# Antibody Fv variants against the 4-fold beta flower protein

The target was the 4-fold beta flower protein from Eubacteriales.

Target sequence: MTTYFYDQKSGNPVCYSSNAKDYYTMNGVAYAYVKNGYWYSYKDNSWIGWQKDNWLYDSNGNPLYFTEKR

Starting Fv, numbered sequentially along each chain: VH: EVQLLESGGGLVQPGGSLRLSCAASGFTVSSHKMSWVRQAPGKGLEWVSAIIVVGDSTYYADSVKGRFTISRDNSKNTLYLQMNSLRAEDTAVYYCAKFELDRELRYFWGQGTLVTVSS VL: DIVMTQSPDSLAVSLGERATINCKSSQSLLDSEFQITYLAWYQQKPGQPPKLLIYWASTRASGVPDRFSGSGSGTDFTLTISSLQAEDVAVYYCQQQLEAERTFGQGTKVEIK

In silico complex, binder last:
Amino acid sequence: MTTYFYDQKSGNPVCYSSNAKDYYTMNGVAYAYVKNGYWYSYKDNSWIGWQKDNWLYDSNGNPLYFTEKR
Amino acid sequence: EVQLLESGGGLVQPGGSLRLSCAASGFTVSSHKMSWVRQAPGKGLEWVSAIIVVGDSTYYADSVKGRFTISRDNSKNTLYLQMNSLRAEDTAVYYCAKFELDRELRYFWGQGTLVTVSS
Amino acid sequence: DIVMTQSPDSLAVSLGERATINCKSSQSLLDSEFQITYLAWYQQKPGQPPKLLIYWASTRASGVPDRFSGSGSGTDFTLTISSLQAEDVAVYYCQQQLEAERTFGQGTKVEIK
Repeated sequence: MTTYFYDQKSGNPVCYSSNAKDYYTMNGVAYAYVKNGYWYSYKDNSWIGWQKDNWLYDSNGNPLYFTEKR
Repeated sequence: EVQLLESGGGLVQPGGSLRLSCAASGFTVSSHKMSWVRQAPGKGLEWVSAIIVVGDSTYYADSVKGRFTISRDNSKNTLYLQMNSLRAEDTAVYYCAKFELDRELRYFWGQGTLVTVSS
Repeated sequence: DIVMTQSPDSLAVSLGERATINCKSSQSLLDSEFQITYLAWYQQKPGQPPKLLIYWASTRASGVPDRFSGSGSGTDFTLTISSLQAEDVAVYYCQQQLEAERTFGQGTKVEIK
């Protein structure tokens, strides 16, 4: 099952995963990996944010991306 | 199979109101991004409004903000466009569209419903 | 709003010849975070709803013939029909999908010469 995350500001799909652990840009480039609900950049291992339910939040608690509820 | 059927169009005077419906089958409206696009007779396409899954976030073209409201009724599997304070320039065929992303991007469109605003 | 401008407004092309439609956006359609250019092309035949041809500037939608191709980046985009067929007579629209308020170009009518 492929999971897509969308940018909340534009509603555009921005990344996807088939295992909910490794996320890729829509072009297939490795974007983020997930450990215990925390998202880290593949580019530099920096913390992107944290996931709760169907939302990803940045370090300030602002909603960034969302996925469809099941 | 995905099907979208728009209804509720008709003739209305300037300043009037109409509610358009888009009955969906083959998928659950609440689980997908949905939109309205209109086309004035003999003119090009104009995006009108969209509703996305999370929090029922809604978006509107500047030309309709404050006058139109997009919504959906999950029990009827139907998307709505409430159009208030109608103007002559709102005259158009209104299409309902479903966005789908499953390995590739797809749009599914209804056949449209005509709204005519004239005095 | 991002303004989308197409050229020409109409063109006539002989069967089997190349048709070229241009689209220009008032600002870049590139999302630099995700490296996606949010430009789509649609075909609309009389009495029918629009049909998606190209998305992300150059990705052909499923079922769209190889003769349709999209190119360009930034603010300048091109839809090319390499060998015009009779069934390609239609109006073609570009659309930016970068911002939530999607906007279309004014359309380009393609006819057989």

All structures and binding effects described here were predicted by computation, and none was measured.

## The CDR1 loops of both chains

The first variant combined light-chain F34M+A100P. F34 had nestled against target V14, T25, Y31 and Y65, while A100 only grazed target K9 and S10. The variant was predicted to underperform the starting design, which was retained. It could not be placed reliably on the target, so loss of the aromatic ring was only a plausible cause.

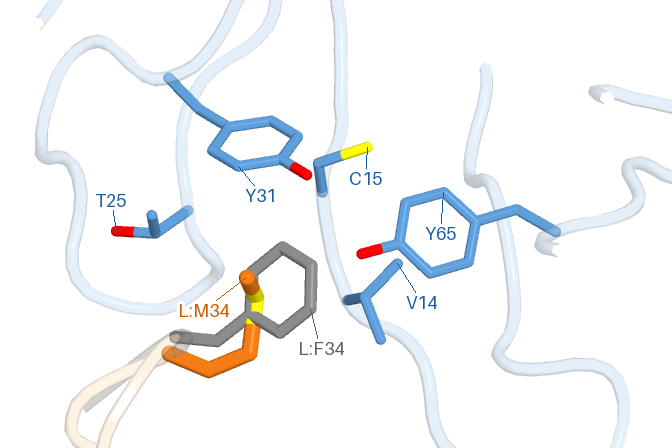
Light-chain F34M near target V14, T25, Y31 and Y65, with the old side chain gray, the new one orange and target residues blue. Throughout, dashed lines are the polar contacts of just the one model drawn; the text goes by what most predictions agree on, which may be fewer bonds.

Heavy-chain H32P replaced a histidine that scarcely reached target E68. In the model, the edit left the binder better at binding, and it was carried forward. The proline rested against target Y6 and E68, although heavy-chain V53 lost its contact with E68. The compact ring probably supplied a useful nonpolar surface for the tyrosine.

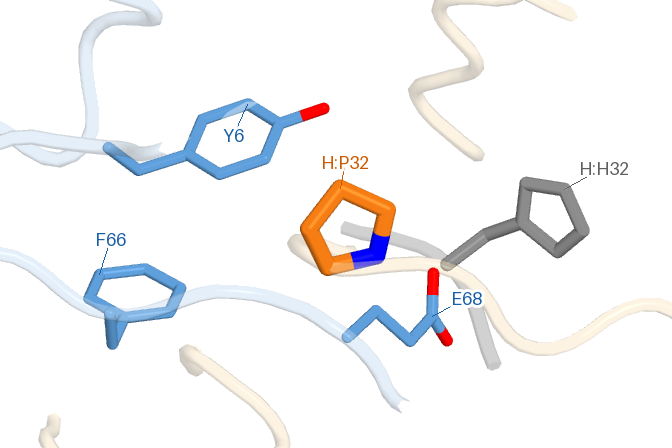
Heavy-chain H32P beside target Y6, F66 and E68.

Heavy-chain S30K + light-chain F34Y changed a serine with no stable contact and the phenylalanine lying against target V14, T25, Y31 and Y65. The pair was computed to be strongly unfavorable to binding and was dropped. No dependable binding position emerged. The added hydroxyl may have fitted poorly in the ring's site, but the lysine's effect could not be separated.

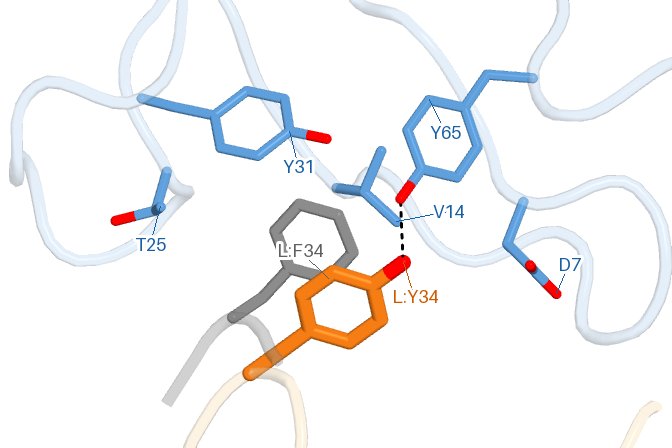
Light-chain F34Y among target D7, V14, T25, Y31 and Y65.

Heavy-chain P32N removed the proline that touched target Y6 and E68. Predicted binding fell below that of the best design so far, so proline stayed. The asparagine made no lasting contact, supporting the inference that the ring's packing mattered here.

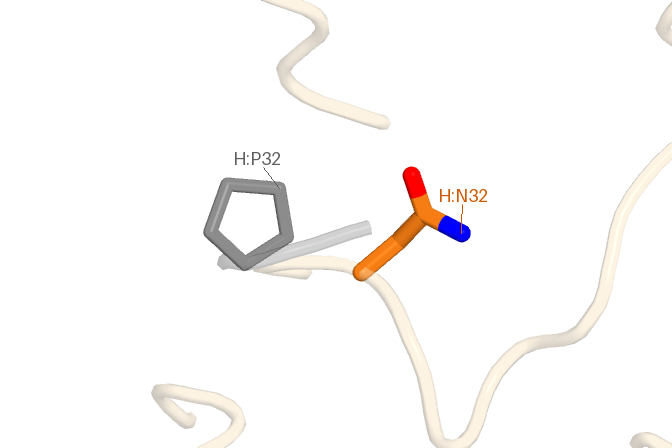
Heavy-chain P32N, with the old binder overlaid on the new pose and no target residue near enough to draw.

## Heavy-chain contacts around target Y4, Y6 and P13

Heavy-chain I52H+F99L altered an isoleucine that lay against target F66 and a phenylalanine that met target Y6 and P13. The edits left modelled binding weaker and were not kept. H52 contacted target Y6 and F66, but L99 had no steady partner, and heavy-chain L101 lost target Y4 and P13. Removing the large ring may have loosened CDR-H3, although neither edit was tested alone.

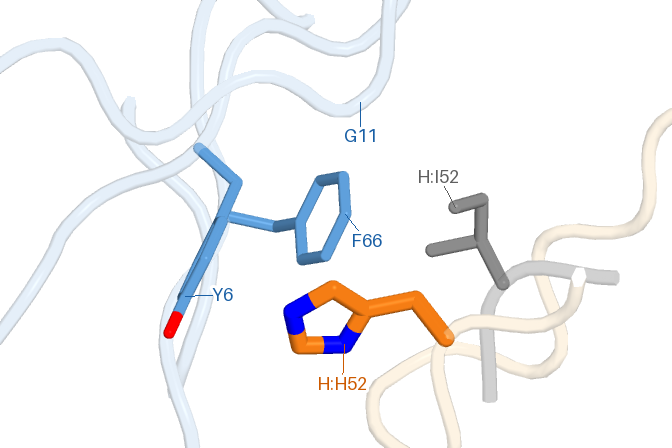
Heavy-chain I52H beside target Y6, G11 and F66.

Heavy-chain P32E+L101S replaced the proline on target Y6 and E68 and the leucine on target Y4 and P13. The combination appeared unfavorable to predicted binding and was discarded. E32 found no stable contact, and S101 only brushed target Y4, Y6 and E68. Heavy-chain L105 picked up target P13, but heavy-chain R103 lost its backbone hydrogen bond to target Y4. The polar replacements probably covered this aromatic surface less well.

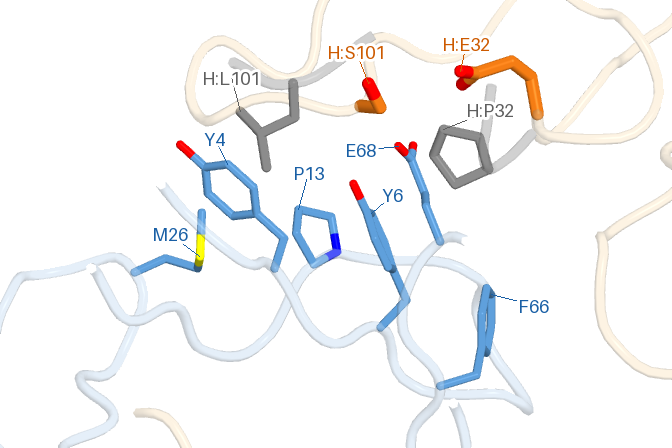
Heavy-chain P32E+L101S near target Y4, Y6, P13 and E68.

## Light-chain CDR-L1

Before light-chain I36R+Y38H, I36 had leaned on target M26, while Y38 touched target N12 and hydrogen-bonded to the backbone of target P13. This variant was predicted to fall far short of the best design so far and was set aside. Its placement was uncertain. Putting a charge where isoleucine had met a nonpolar methionine was one possible cause.

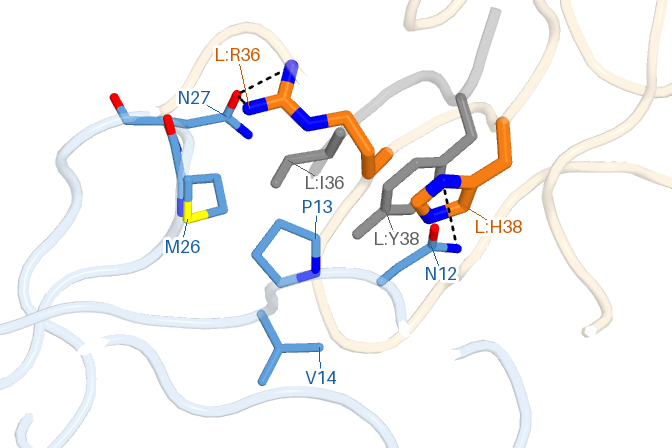
Light-chain I36R+Y38H near target N12, P13 and M26.

Light-chain E33Y+F34R replaced a glutamate hydrogen-bonded to target Y31 and the ring contacting target V14, T25, Y31 and Y65. In the model, binding became much worse, and neither edit was retained. No reliable complex was obtained. Arginine may have been a poor substitute on this largely nonpolar patch, though the glutamate's loss could also have contributed.

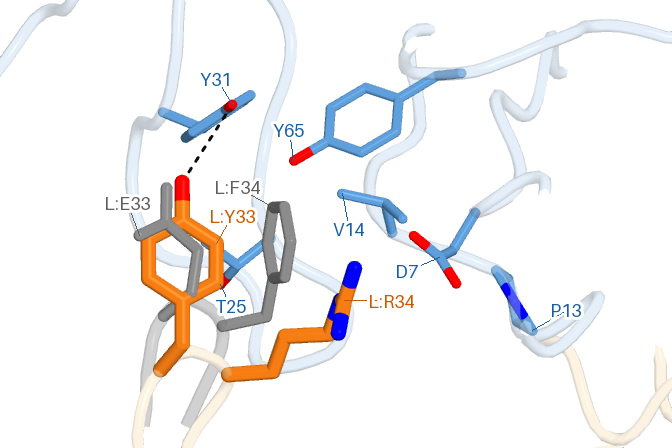
Light-chain E33Y+F34R near target D7, V14, T25, Y31 and Y65.

## Around the target loop from K9 to P13

Heavy-chain K33Y+V54A changed a lysine that grazed target G11 and a valine seated on target W55 and F66. The pair was computed to favor binding, and both edits were carried forward. Y33 touched target S10 and G11 only lightly, A54 kept both aromatic partners, and heavy-chain I52 gained contact with target S10. The binder may have settled closer to this loop, but neither edit could be credited individually.

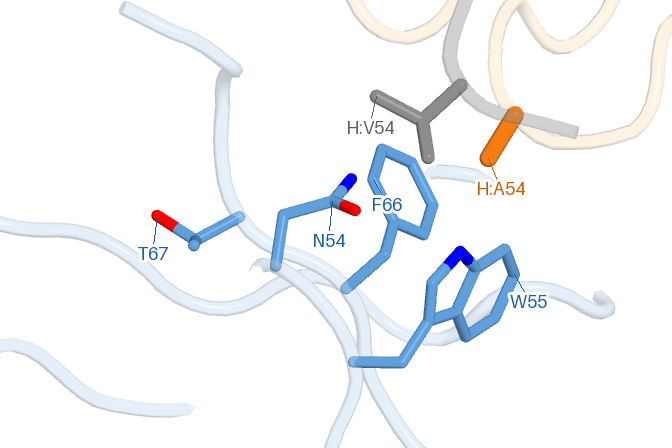
Heavy-chain V54A beside target W55 and F66.

Light-chain Y38G+R102P removed two partners of target N12: Y38 had rested against it, and R102 had hydrogen-bonded to it and to the backbone of target S10. The variant greatly underperformed the best design so far in predicted binding and was dropped. It had no well-defined position on the target, plausibly because neither new residue had a side chain able to hold the loop.

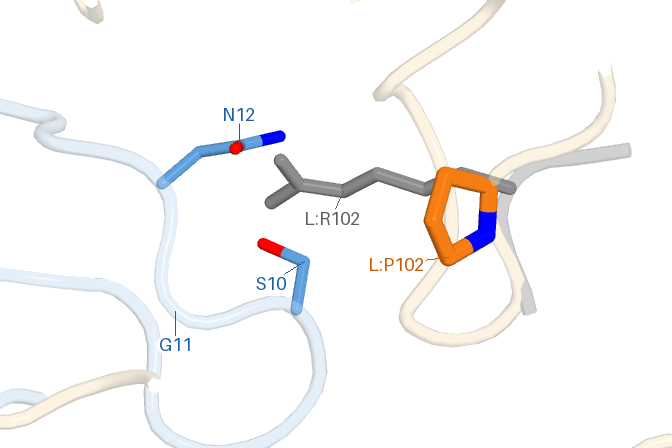
Light-chain R102P beside target S10, G11 and N12.

Heavy-chain Y33N replaced the tyrosine that skimmed target S10 and G11. The edit left modelled binding worse, and tyrosine was kept. N33 gained a hydrogen bond to the backbone of target S10, but heavy-chain F99 lost target P13 and heavy-chain L101 lost target Y4. Heavy-chain D102 and R103 now met target Y4 and Y16, respectively, while heavy-chain E100 approached the like-charged target E68. This shift in CDR-H3 probably cost more than the new bond provided.

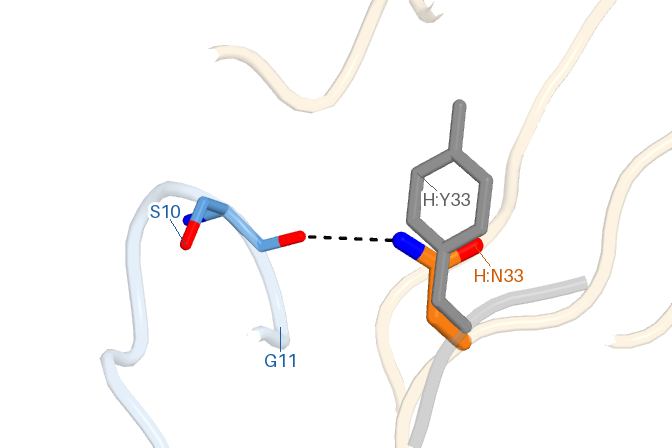
Heavy-chain Y33N beside target S10 and G11.

Light-chain R102P was then made alone, removing the arginine bonded to target N12 and the S10 backbone. It was predicted to be highly unfavorable and was not adopted. Proline, which cannot donate hydrogen bonds, made no persistent contact. The arginine therefore appeared to be an anchor, although proline may also have distorted CDR-L3.

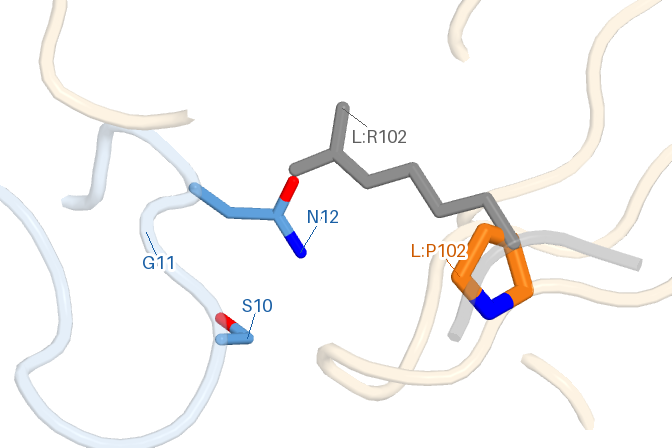
Light-chain R102P with target S10, G11 and N12.

Heavy-chain I52D + light-chain A100L changed the isoleucine touching target S10, G11 and F66 and the alanine at the edge of target K9 and S10. Computed binding trailed that of the best design so far, which was retained. L100 made fuller contact with both target residues, but D52 disengaged. CDR-H3 also traded contacts, with heavy-chain F99 and L101 losing target P13. A short, charged side chain likely suited the surface of target F66 poorly.

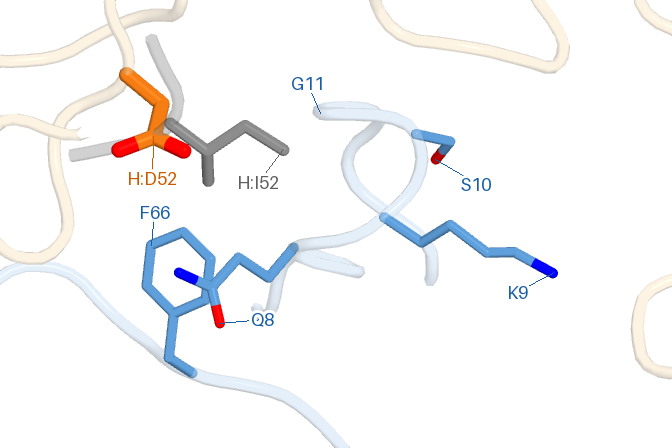
Heavy-chain I52D near target K9, S10, G11 and F66.

Heavy-chain Y33F + light-chain Y38F removed the hydroxyls from two tyrosines, the first grazing target S10 and G11 and the second resting on target N12. In the model, the binder became far worse at binding, and the pair was rejected. Both rings kept their contacts, while heavy-chain L101 lost target Y4 and light-chain E33 gained packing against target Y31. These small changes did not explain so large a decline.

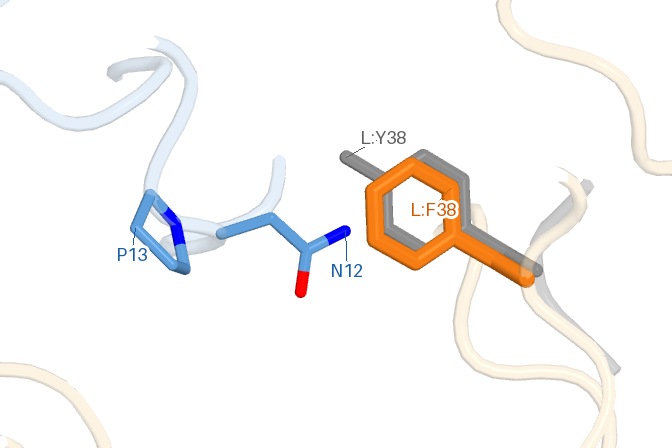
Light-chain Y38F beside target N12 and P13.

## The CDR1 contacts near target E68 and Y31

Heavy-chain S30R + light-chain E33V replaced a serine that by then hydrogen-bonded to target E68 and the glutamate bonded to target Y31. The pair seemed to make little difference to predicted binding and was not carried forward. R30 formed a salt bridge with target E68, V33 barely reached target Y31, and light-chain Y38 regained its bond to the target P13 backbone. Gains and losses may have cancelled.

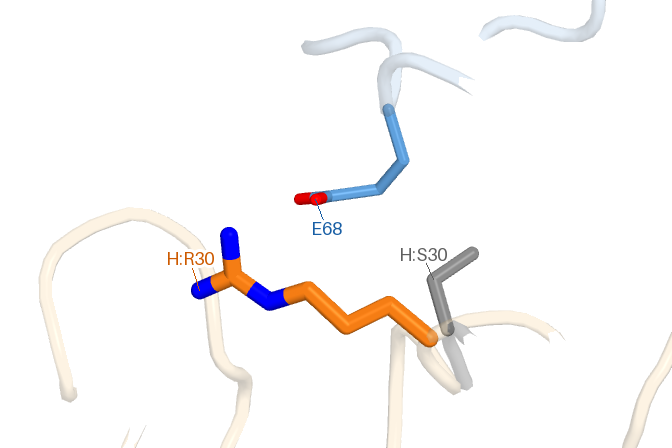
Heavy-chain S30R beside target E68.

Light-chain E33F+F34L exchanged the same glutamate, bonded to target Y31, and the ring spanning target V14, T25, Y31 and Y65. The variant was predicted to bind less well than the best design so far and was discarded. F33 lay against target Y31. L34 kept target V14 and T25 and made a backbone hydrogen bond to target N27, but reached neither tyrosine. A neighboring ring apparently could not replace the one at position 34.

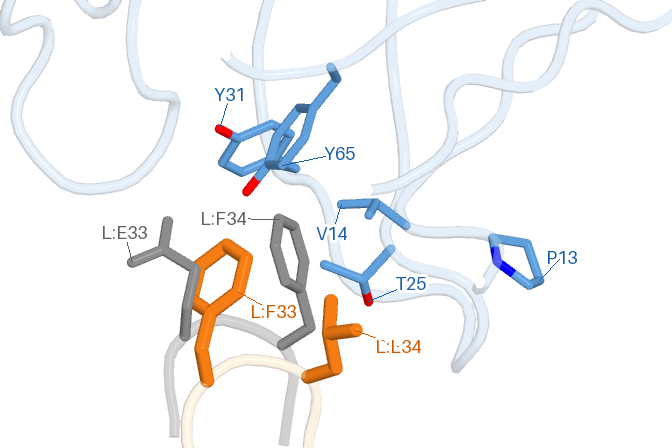
Light-chain E33F+F34L among target V14, T25, Y31 and Y65.

Light-chain F34R+I36A removed that ring from the same patch, along with the isoleucine on target M26. The edits left modelled binding much weaker and were dropped. R34 touched target V14, formed a salt bridge with target D7 and hydrogen-bonded to target Y65. A36 had no steady contact, and heavy-chain F99 lost target P13. The new polar bonds probably could not repay the lost nonpolar packing.

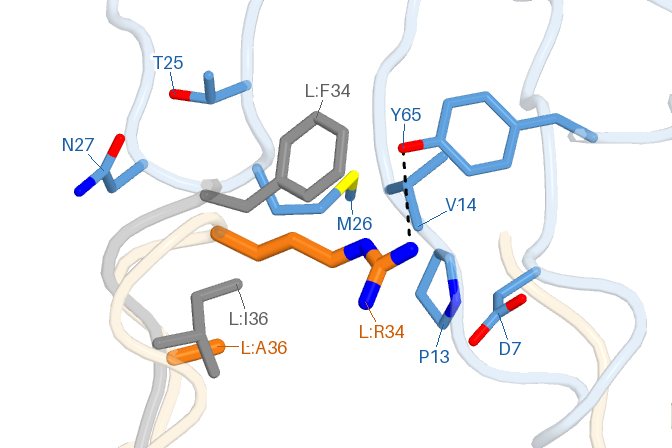
Light-chain F34R+I36A near target D7, V14, M26 and Y65.

Heavy-chain V29R + light-chain Y38H changed a valine that just reached target E68 and the tyrosine against target N12. The pair was computed to be favorable to binding and was kept. R29 formed a salt bridge with target E68, lay along target Y4 and hydrogen-bonded to the target T2 backbone. H38 still touched target N12, while heavy-chain L101 gained target M26 and heavy-chain F99 lost target P13. Arginine's reach and charge offered a plausible explanation, although its effect was not isolated.

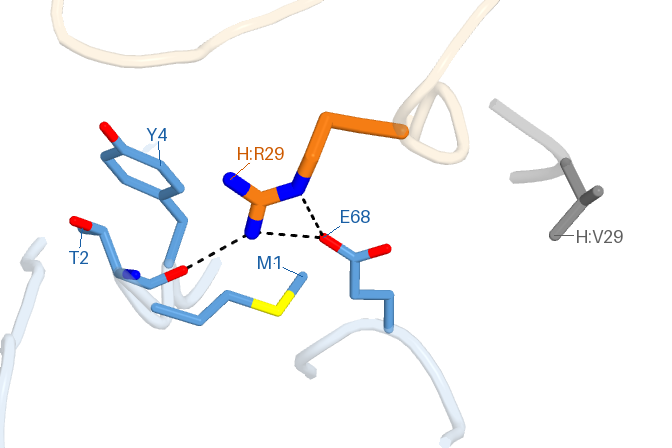
Heavy-chain V29R near target M1, T2, Y4 and E68, with the old binder overlaid on the new pose.

## The whole interface

The best design overall carried heavy-chain V29R+H32P+K33Y+V54A and light-chain Y38H. It was predicted to bind far better than the starting design, and its interface was modelled with confidence.

Final sequence: VH: EVQLLESGGGLVQPGGSLRLSCAASGFTRSSPYMSWVRQAPGKGLEWVSAIIVAGDSTYYADSVKGRFTISRDNSKNTLYLQMNSLRAEDTAVYYCAKFELDRELRYFWGQGTLVTVSS VL: DIVMTQSPDSLAVSLGERATINCKSSQSLLDSEFQITHLAWYQQKPGQPPKLLIYWASTRASGVPDRFSGSGSGTDFTLTISSLQAEDVAVYYCQQQLEAERTFGQGTKVEIK

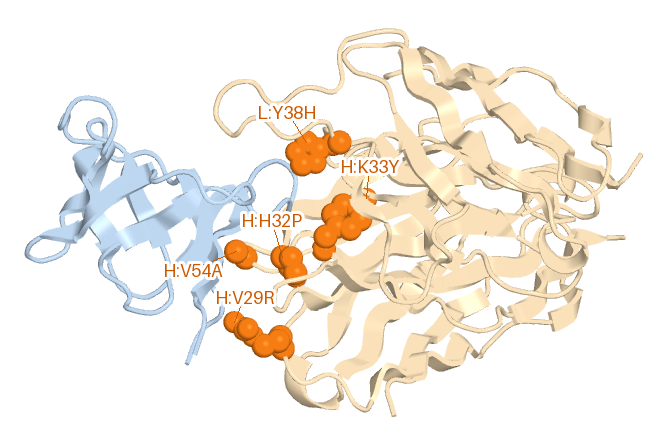
The final complex, with the target pale blue, the binder pale orange and side chains that differ from the start as orange spheres.

On the light chain, the predictions favored phenylalanine at 34 against target V14, T25, Y31 and Y65, and arginine at 102 to hydrogen-bond with target S10 and N12. Every replacement of F34 lowered predicted binding, although each came with a second edit, and the same held for the nonpolar I36. The favored designs had a polar ring, tyrosine or histidine, at 38 beside target N12.

On the heavy chain, the predictions favored nonpolar cover for target Y4, Y6, P13, W55 and F66, supplied by proline at 32, isoleucine at 52, a small side chain at 54, phenylalanine at 99 and leucine at 101. As parts of paired edits, they also favored tyrosine at 33 and an arginine at 29 that reached target E68. Across both chains, they argued against trading the nonpolar packing residues for charged or small polar ones, even where a new hydrogen bond or salt bridge formed.